# Reshaping a nanobody against a Fis family regulator

Our target is a Fis family transcriptional regulator from Burkholderia cepacia, possibly just one domain: YHTALAALRAGEGTERGVCVLLQMVILTGFIGDLRSDPINLPLLQQMDADLVAAFDRGRKTGAWFFDESVADLCAALLTHHDQQLKTAPLVLLQEAINQLERFKRGEYDGHA

Our binder starts as this nanobody: EVQLVESGGGLVQAGGSLRLSCVASGITLSSFLLAWYRQPPGNERDWVATIIFLLTQYADSVKGRFTVSRDNAKNTLYLQMNSLEPEDTATYYCWDNKHKIWGQGTLVTVSS

Structure prediction before any mutation:
């Protein structure tokens, strides 16, 4: 994740780098839900909006970068995500990854 | 006391449009993942759409016709349904993935 942020901050980002950071935001949210962490959902929501905007601009223009404020928010969320990975039980991380993969496939099982 | 209340259902002609609402009480709809399901008469409950902030996924049968959205300030989840067809006739339910709760449902009937 940190390599993708560094590239986007330097104006050398890629579509893949934006997609990887978007998965980080989603995973951070799933881990937070499973742990009942006091996650700041407005910050996650803002990062999601910024990543979607960067993706749309990149697809339209070929320019893959972050403004300074966007990069600063991403760095803060990466720090939080790193702490989640260090402290969360492995079984909880595996469930969060499973939910991310279901969302990526357009599957949302087991609710009926 | 925690519940989700759907509204906006009714009778509509084929080709018409409706907007469904889901309002939470006793909880905030600041949950990370929210979804819509539907249950056609005499059939199983089917997944319709999922939203994580600005990220959405749709069942193939509704792609391009339905739009899911959320308004966190109003504590409300929406489903905009356009180009309705008789096979869209069902009771529509909202789902909060964090709290694992269903709404009571709102009936949508699409006549030919």
């Amino acid at each position: 994740y940190h390599t993708a942020l560094a590239a986007l901050r330097a104006g050398e980002g890629t579509e893949r780098g934006v997609c990887v950071l978007l998965q980080m935001v989603i995973l951070t949210g799933f881990i937070g839900d499973l742990r009942s962490d006091p996650i700041n959902l407005p910050l996650l929501q803002q990062m999601d909006a910024d990543l979607v905007a960067a993706f749309d601009r990149g697809r339209k223009t070929g320019a893959w970068f972050f403004d300074e404020s966007v990069a600063d928010l991403c760095a803060a969320l990466l720090t939080h995500h790193d702490q989640q990975l260090k402290t969360a039980p492995l079984v909880l991380l595996q469930e969060a990854i499973n939910q991310l993969e279901r969302f990526k496939r357009g599957e949302y099982d087991g609710h009926a | 006391e925690v519940q989700l209340v759907e509204s906006g259902g009714g009778l509509v002609q084929a080709g018409g449009s409706l907007r469904l609402s889901c309002v939470a009480s006793g909880i905030t709809l600041s949950s990370f993942l929210l979804a819509w399901y539907r249950q056609p008469p005499g059939n199983e409950r089917d997944w319709v759409a999922t939203i994580i902030f600005l990220l959405t996924q749709y069942a193939d049968s509704v792609k391009g016709r339905f739009t899911v959205s959320r308004d966190n300030a109003k504590n409300t989840l929406y489903l905009q349904m356009n180009s309705l067809e008789p096979e869209d006739t069902a009771t529509y339910y909202c789902w909060d993935n964090k709290h694992k709760i269903w709404g009571q449902g709102t009936l949508v009937t699409v006549s030919s």

The site is largely helical. The target offers a hydrophobic patch around Ile26, Phe30 and Phe103, a mixed stretch from Leu41 to Asp48, and a loop carrying Tyr108. The nanobody meets it with its three binding loops, CDR1 to CDR3, and some framework residues. Numbering runs sequentially along each chain, without an antibody scheme.

Every structure and outcome here is computed, and none is confirmed by experiment. Each candidate carries swaps made on the best design so far, which we call the template.

## L33I+L54R

Compared with the template, L33I+L54R produces looser predicted binding. Leu33 in CDR1 normally rests against target Phe30 and Tyr108, while Leu54 in CDR2 touches target Ala49 and hydrogen-bonds through its backbone to Asp48. The candidate cannot be placed reliably, so either the shifted branching or the new charge could be responsible.

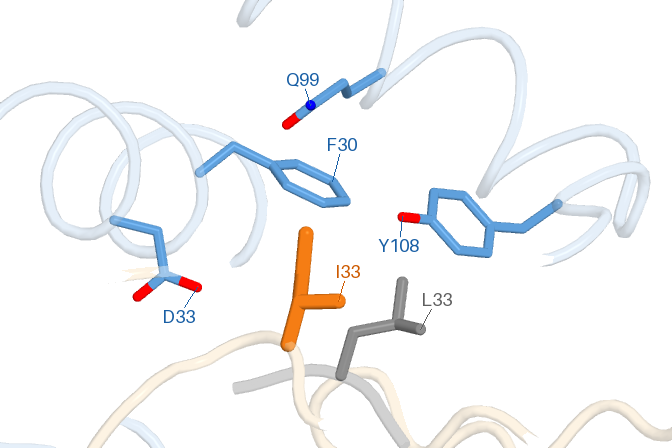
L33I near target Phe30 and Tyr108, with the old side chain gray, the new one orange and target residues blue. These views use one predicted model apiece and draw its polar contacts as dashes; the text follows the consensus of the predictions, so the two can differ.

## T50P+F53T

Next comes T50P+F53T: a predicted regression from the template. In CDR2, Thr50 meets target Phe103, and Phe53 covers target Leu41, Leu44, Gln45 and Asp48. No dependable pose emerges after the swaps. Proline may distort the backbone, and threonine may be too small and polar for those leucines.

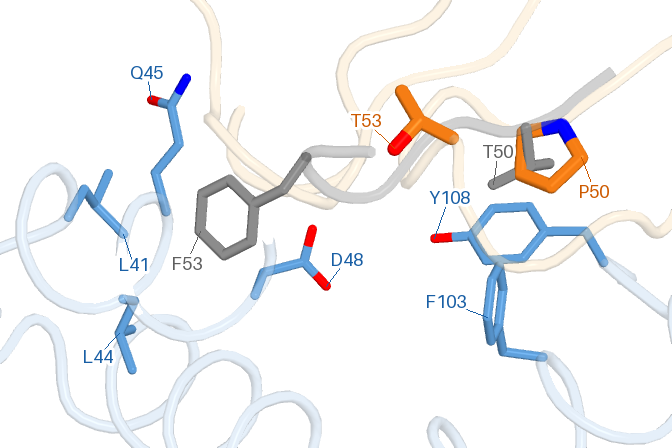
T50P+F53T laid onto the template's pose, near target Leu41, Leu44, Asp48 and Phe103.

## I52F

When you put I52F into the binder, predicted affinity falls. Ile52 in CDR2 sits against target Phe30 and Phe103. Another ring is chemically compatible with them, but the candidate's position becomes uncertain, perhaps because phenylalanine is too bulky here.

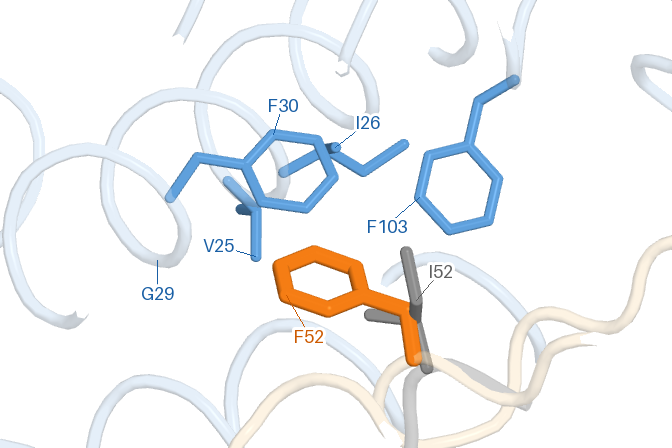
I52F beside target Ile26, Phe30 and Phe103.

## S30M+F53K

Set against the template, S30M+F53K gives looser modelled binding. Ser30 in CDR1 only grazes target Leu41, whereas binder Phe53 lies across target Leu41 and Leu44. Putting a charge on that greasy surface is a plausible cost, but with paired swaps and no trustworthy pose, we cannot isolate it.

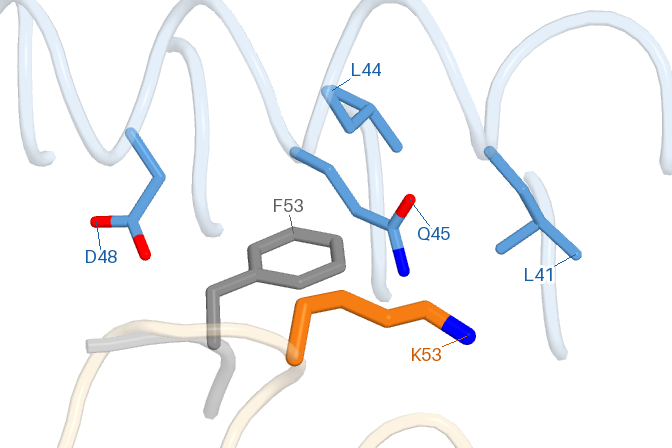
F53K beside target Leu41, Leu44, Gln45 and Asp48.

## F32L+Q57L

Now F32L+Q57L: a computed step back. Phe32 in CDR1 covers target Ile26, Gly29 and Phe30, and Gln57 in CDR2 hydrogen-bonds to the backbone of target Phe103. The new contacts are unresolved, but a leucine side chain cannot make that bond, which may contribute.

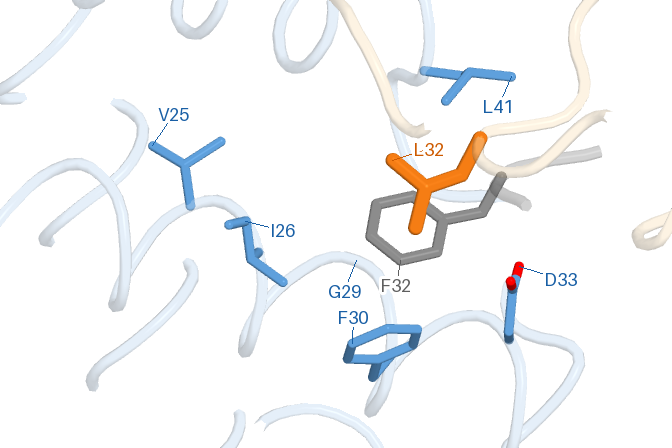
F32L beside target Ile26, Gly29 and Phe30.

## S30D+F32I

Put S30D+F32I into the binder, and predicted affinity rises. Binder Ile32 keeps target Gly29, gives up the ring's contacts with Ile26 and Phe30, and settles against target Asp33 with a backbone hydrogen bond. Binder Asp30 only brushes target Asp33 and Leu41.

Elsewhere, binder Phe53 gains target Val25 and Ile26, while binder Tyr37, Trp47 and Thr50 lose contacts. The smaller side chain at 32 may let the nanobody reseat, though the credit belongs to the pair. This candidate becomes the template.

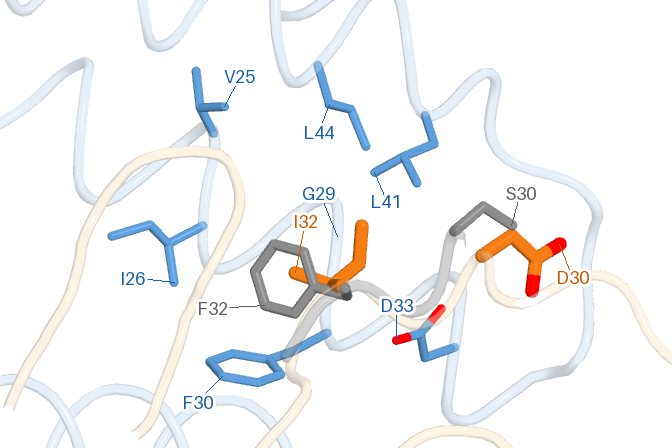
S30D+F32I near target Gly29, Asp33 and Leu41.

## N97S

Relative to the new template, N97S produces looser predicted binding. Asn97 in CDR3 hydrogen-bonds to target Gln99. Serine is also polar but may be too short to reach, and there is no reliable pose to check.

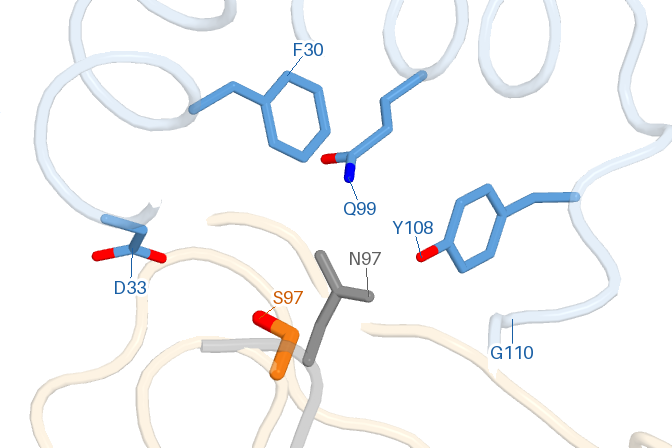
N97S near target Gln99 and Tyr108.

## I32P+K100R

Here is I32P+K100R: a large predicted regression. Binder Ile32 bonds through its backbone to target Asp33, while Lys100 in CDR3 merely skims target Gln99 and Ala112. The candidate finds no convincing placement. Proline, which lacks a backbone amide hydrogen, is the likelier suspect.

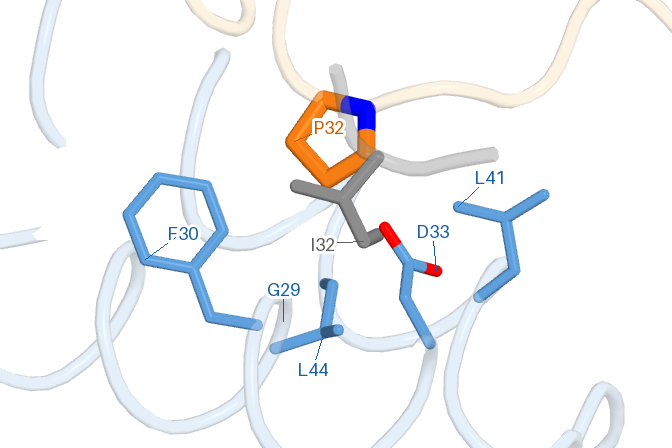
I32P near target Gly29, Phe30 and Asp33.

## L29G

With L29G in the binder, expected affinity falls. Leu29 in CDR1 has no consistent target contact, and the candidate's pose is uncertain, so contacts do not explain this. Glycine may remove internal support for the loop.

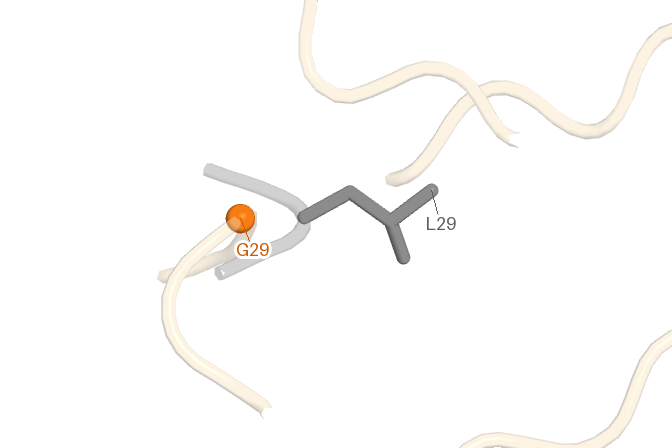
L29G, with no target residue close enough to draw.

## K98R

K98R, compared with the template, loosens modelled binding. Lys98 in CDR3 leans on target Asp33. Arginine keeps the positive charge yet yields no dependable pose, suggesting that side-chain shape matters too.

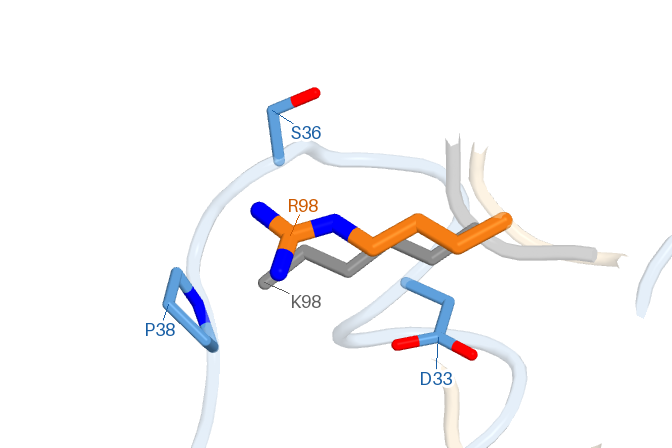
K98R near target Asp33, Ser36 and Pro38.

## T50S+I52L

We turn to T50S+I52L: a predicted improvement on the template. Binder Leu52 touches target Ile26, Phe30 and Phe103, just as isoleucine does in the template, and binder Ser50 drops threonine's faint contact with target Tyr108. Nearby, binder Leu54 gains target Gln45, and binder Phe53 leaves target Leu41.

Leucine branches farther from the backbone and may fit the same patch more comfortably, but neither swap is tested alone. Both carry forward.

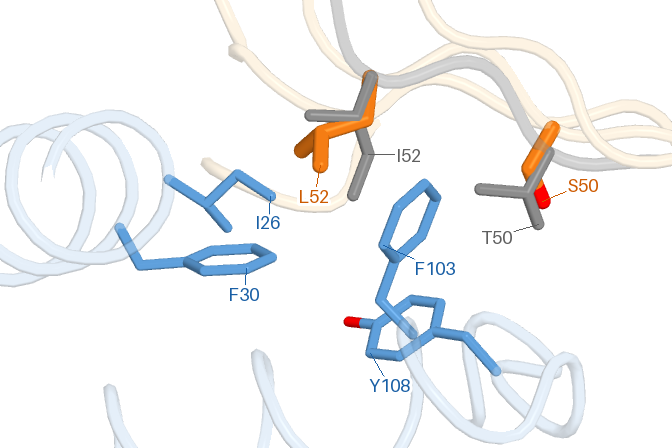
T50S+I52L beside target Ile26, Phe30, Phe103 and Tyr108.

## L54T

When you introduce L54T, predicted affinity falls. Binder Thr54 keeps the backbone bond to target Asp48 and adds further hydrogen bonding and packing there. But leucine's contact with target Gln45 goes, binder Leu55 loses its packing against target Asp48, and binder Trp95 leaves target Ala112, although binder Phe53 regains target Leu41. An extra hydrogen bond, which must compete with water, may not repay the lost packing.

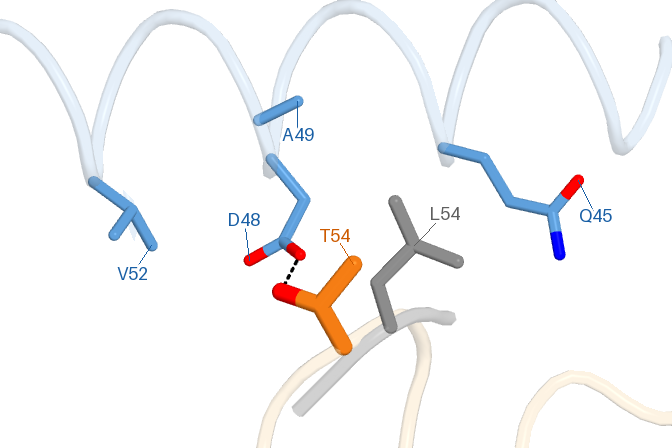
L54T beside target Gln45, Asp48 and Ala49.

## I32P

Against the template, I32P alone produces far looser predicted binding. Binder Ile32 rests on target Gly29, Phe30 and Asp33, and with proline the pose again becomes unreliable. So this swap is damaging without K100R, probably because it constrains the loop and disrupts the backbone bond to target Asp33.

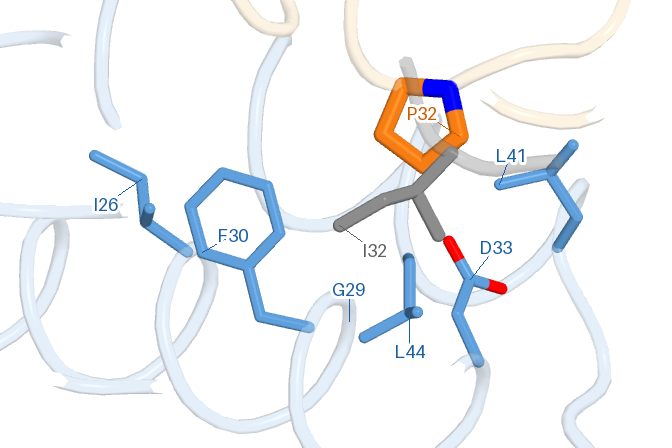
I32P beside target Ile26, Gly29, Phe30 and Asp33.

## D30V

Now D30V: a large computed setback. Binder Asp30 only grazes target Asp33, Pro38 and Leu41, and valine still grazes Asp33 and Leu41. Binder Leu33, Trp47 and Phe53 even gain contacts, while Trp95 loses its hold on target Ala112. These changes hardly explain so large a drop; perhaps this edge position prefers a polar side chain.

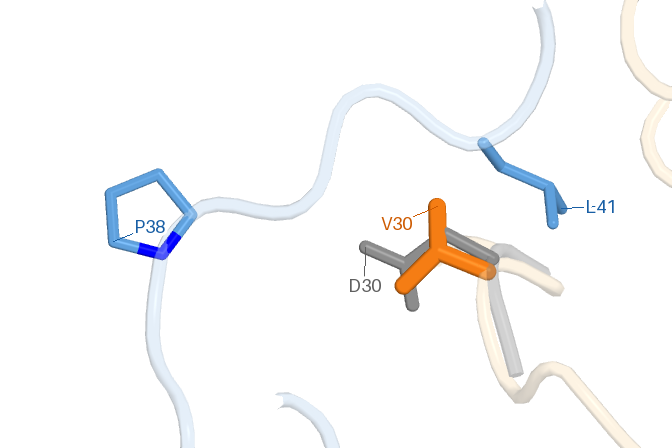
D30V near target Pro38 and Leu41.

## L52P

Put L52P into the binder, and expected affinity falls sharply. Binder Leu52 nestles against target Ile26, Phe30 and Phe103, whereas the candidate has no credible placement. Proline likely covers less of that patch and also bends CDR2.

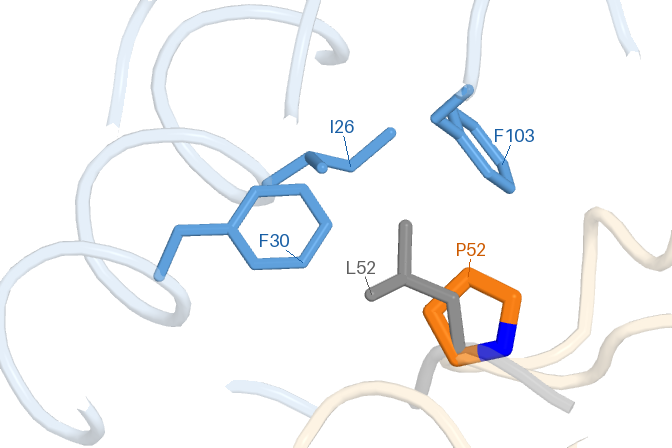
L52P beside target Ile26, Phe30 and Phe103.

## F53L

Compared with the template, F53L produces tighter predicted binding. Binder Phe53 spans target Val25, Ile26, Leu44, Gln45 and Asp48. Leucine keeps only Leu44 and Asp48, and binder Trp95 leaves target Ala112, so added contact is not the explanation. Leucine may fit more easily while staying hydrophobic, unlike the threonine and lysine in earlier pairs. This becomes the template.

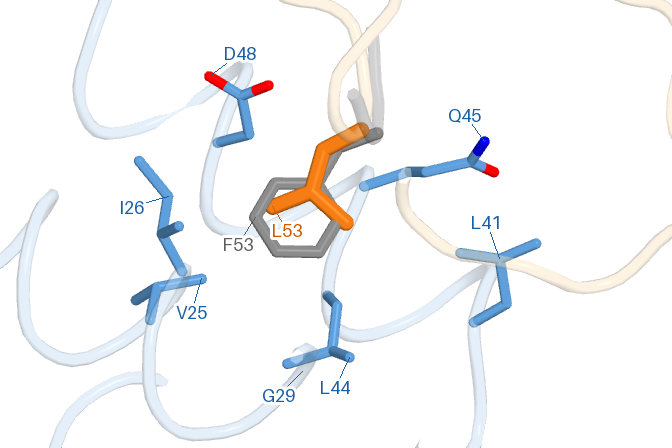
F53L near target Val25, Ile26, Leu44 and Asp48.

## S31H

Next comes S31H: a large predicted regression. Ser31 in CDR1 lightly brushes target Asp33 and Leu41, while histidine presses against Asp33. Binder Ile32 trades its packing on target Asp33 for Ile26, and framework Tyr37 loses its hydrogen bond to the backbone of target Tyr108, though binder Trp95 regains target Ala112. The larger ring may nudge the whole interface.

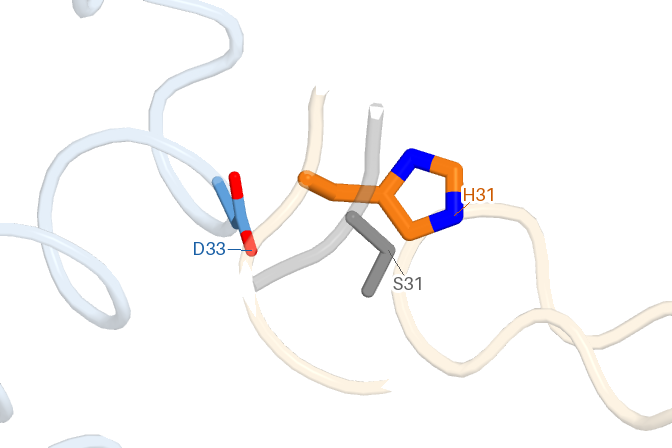
S31H beside target Asp33.

## S30D+F32I+T50S+I52L+F53L

The best design overall carries these swaps: EVQLVESGGGLVQAGGSLRLSCVASGITLDSILLAWYRQPPGNERDWVASILLLLTQYADSVKGRFTVSRDNAKNTLYLQMNSLEPEDTATYYCWDNKHKIWGQGTLVTVSS

Its predicted binding is far better than the starting design's, with moderate confidence in the modelled interface.

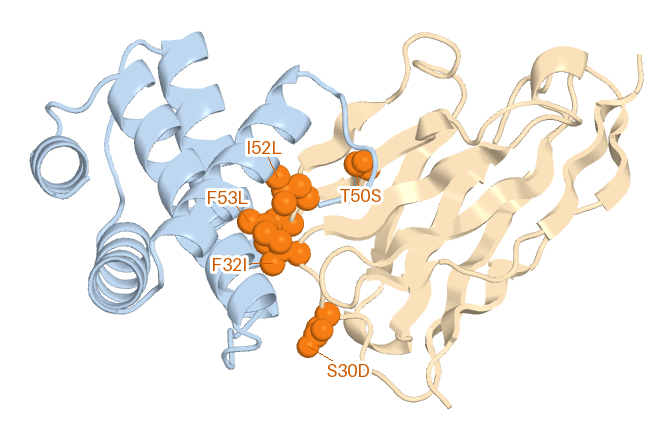
The final complex, with the target pale blue, the binder pale orange and the changed side chains as orange spheres.

So what does this target want? The predictions favor medium-sized aliphatic side chains on its helices: binder Ile32 against target Gly29, Phe30 and Asp33, binder Leu52 on the hydrophobic patch, and binder Leu53 against target Leu44. Binder leucines 33, 54 and 55 extend that surface.

Around it, they favor keeping the polar anchors. The binder's backbone bonds to target Asp33 from position 32, and to target Asp48 from 54 and 55. Binder Tyr37, Gln57, Asn72 and Asn97 reach the target's Tyr108 loop, Phe103 backbone, Gln45 and Gln99, respectively.

They also favor retaining binder Leu29, Asp30, Ser31 and Lys98, however modest their contacts look. And they argue against proline at binder positions 32 or 52, bulky rings at 31 or 52, a shorter side chain at 97, threonine at 54 and, less certainly, polar side chains at 53.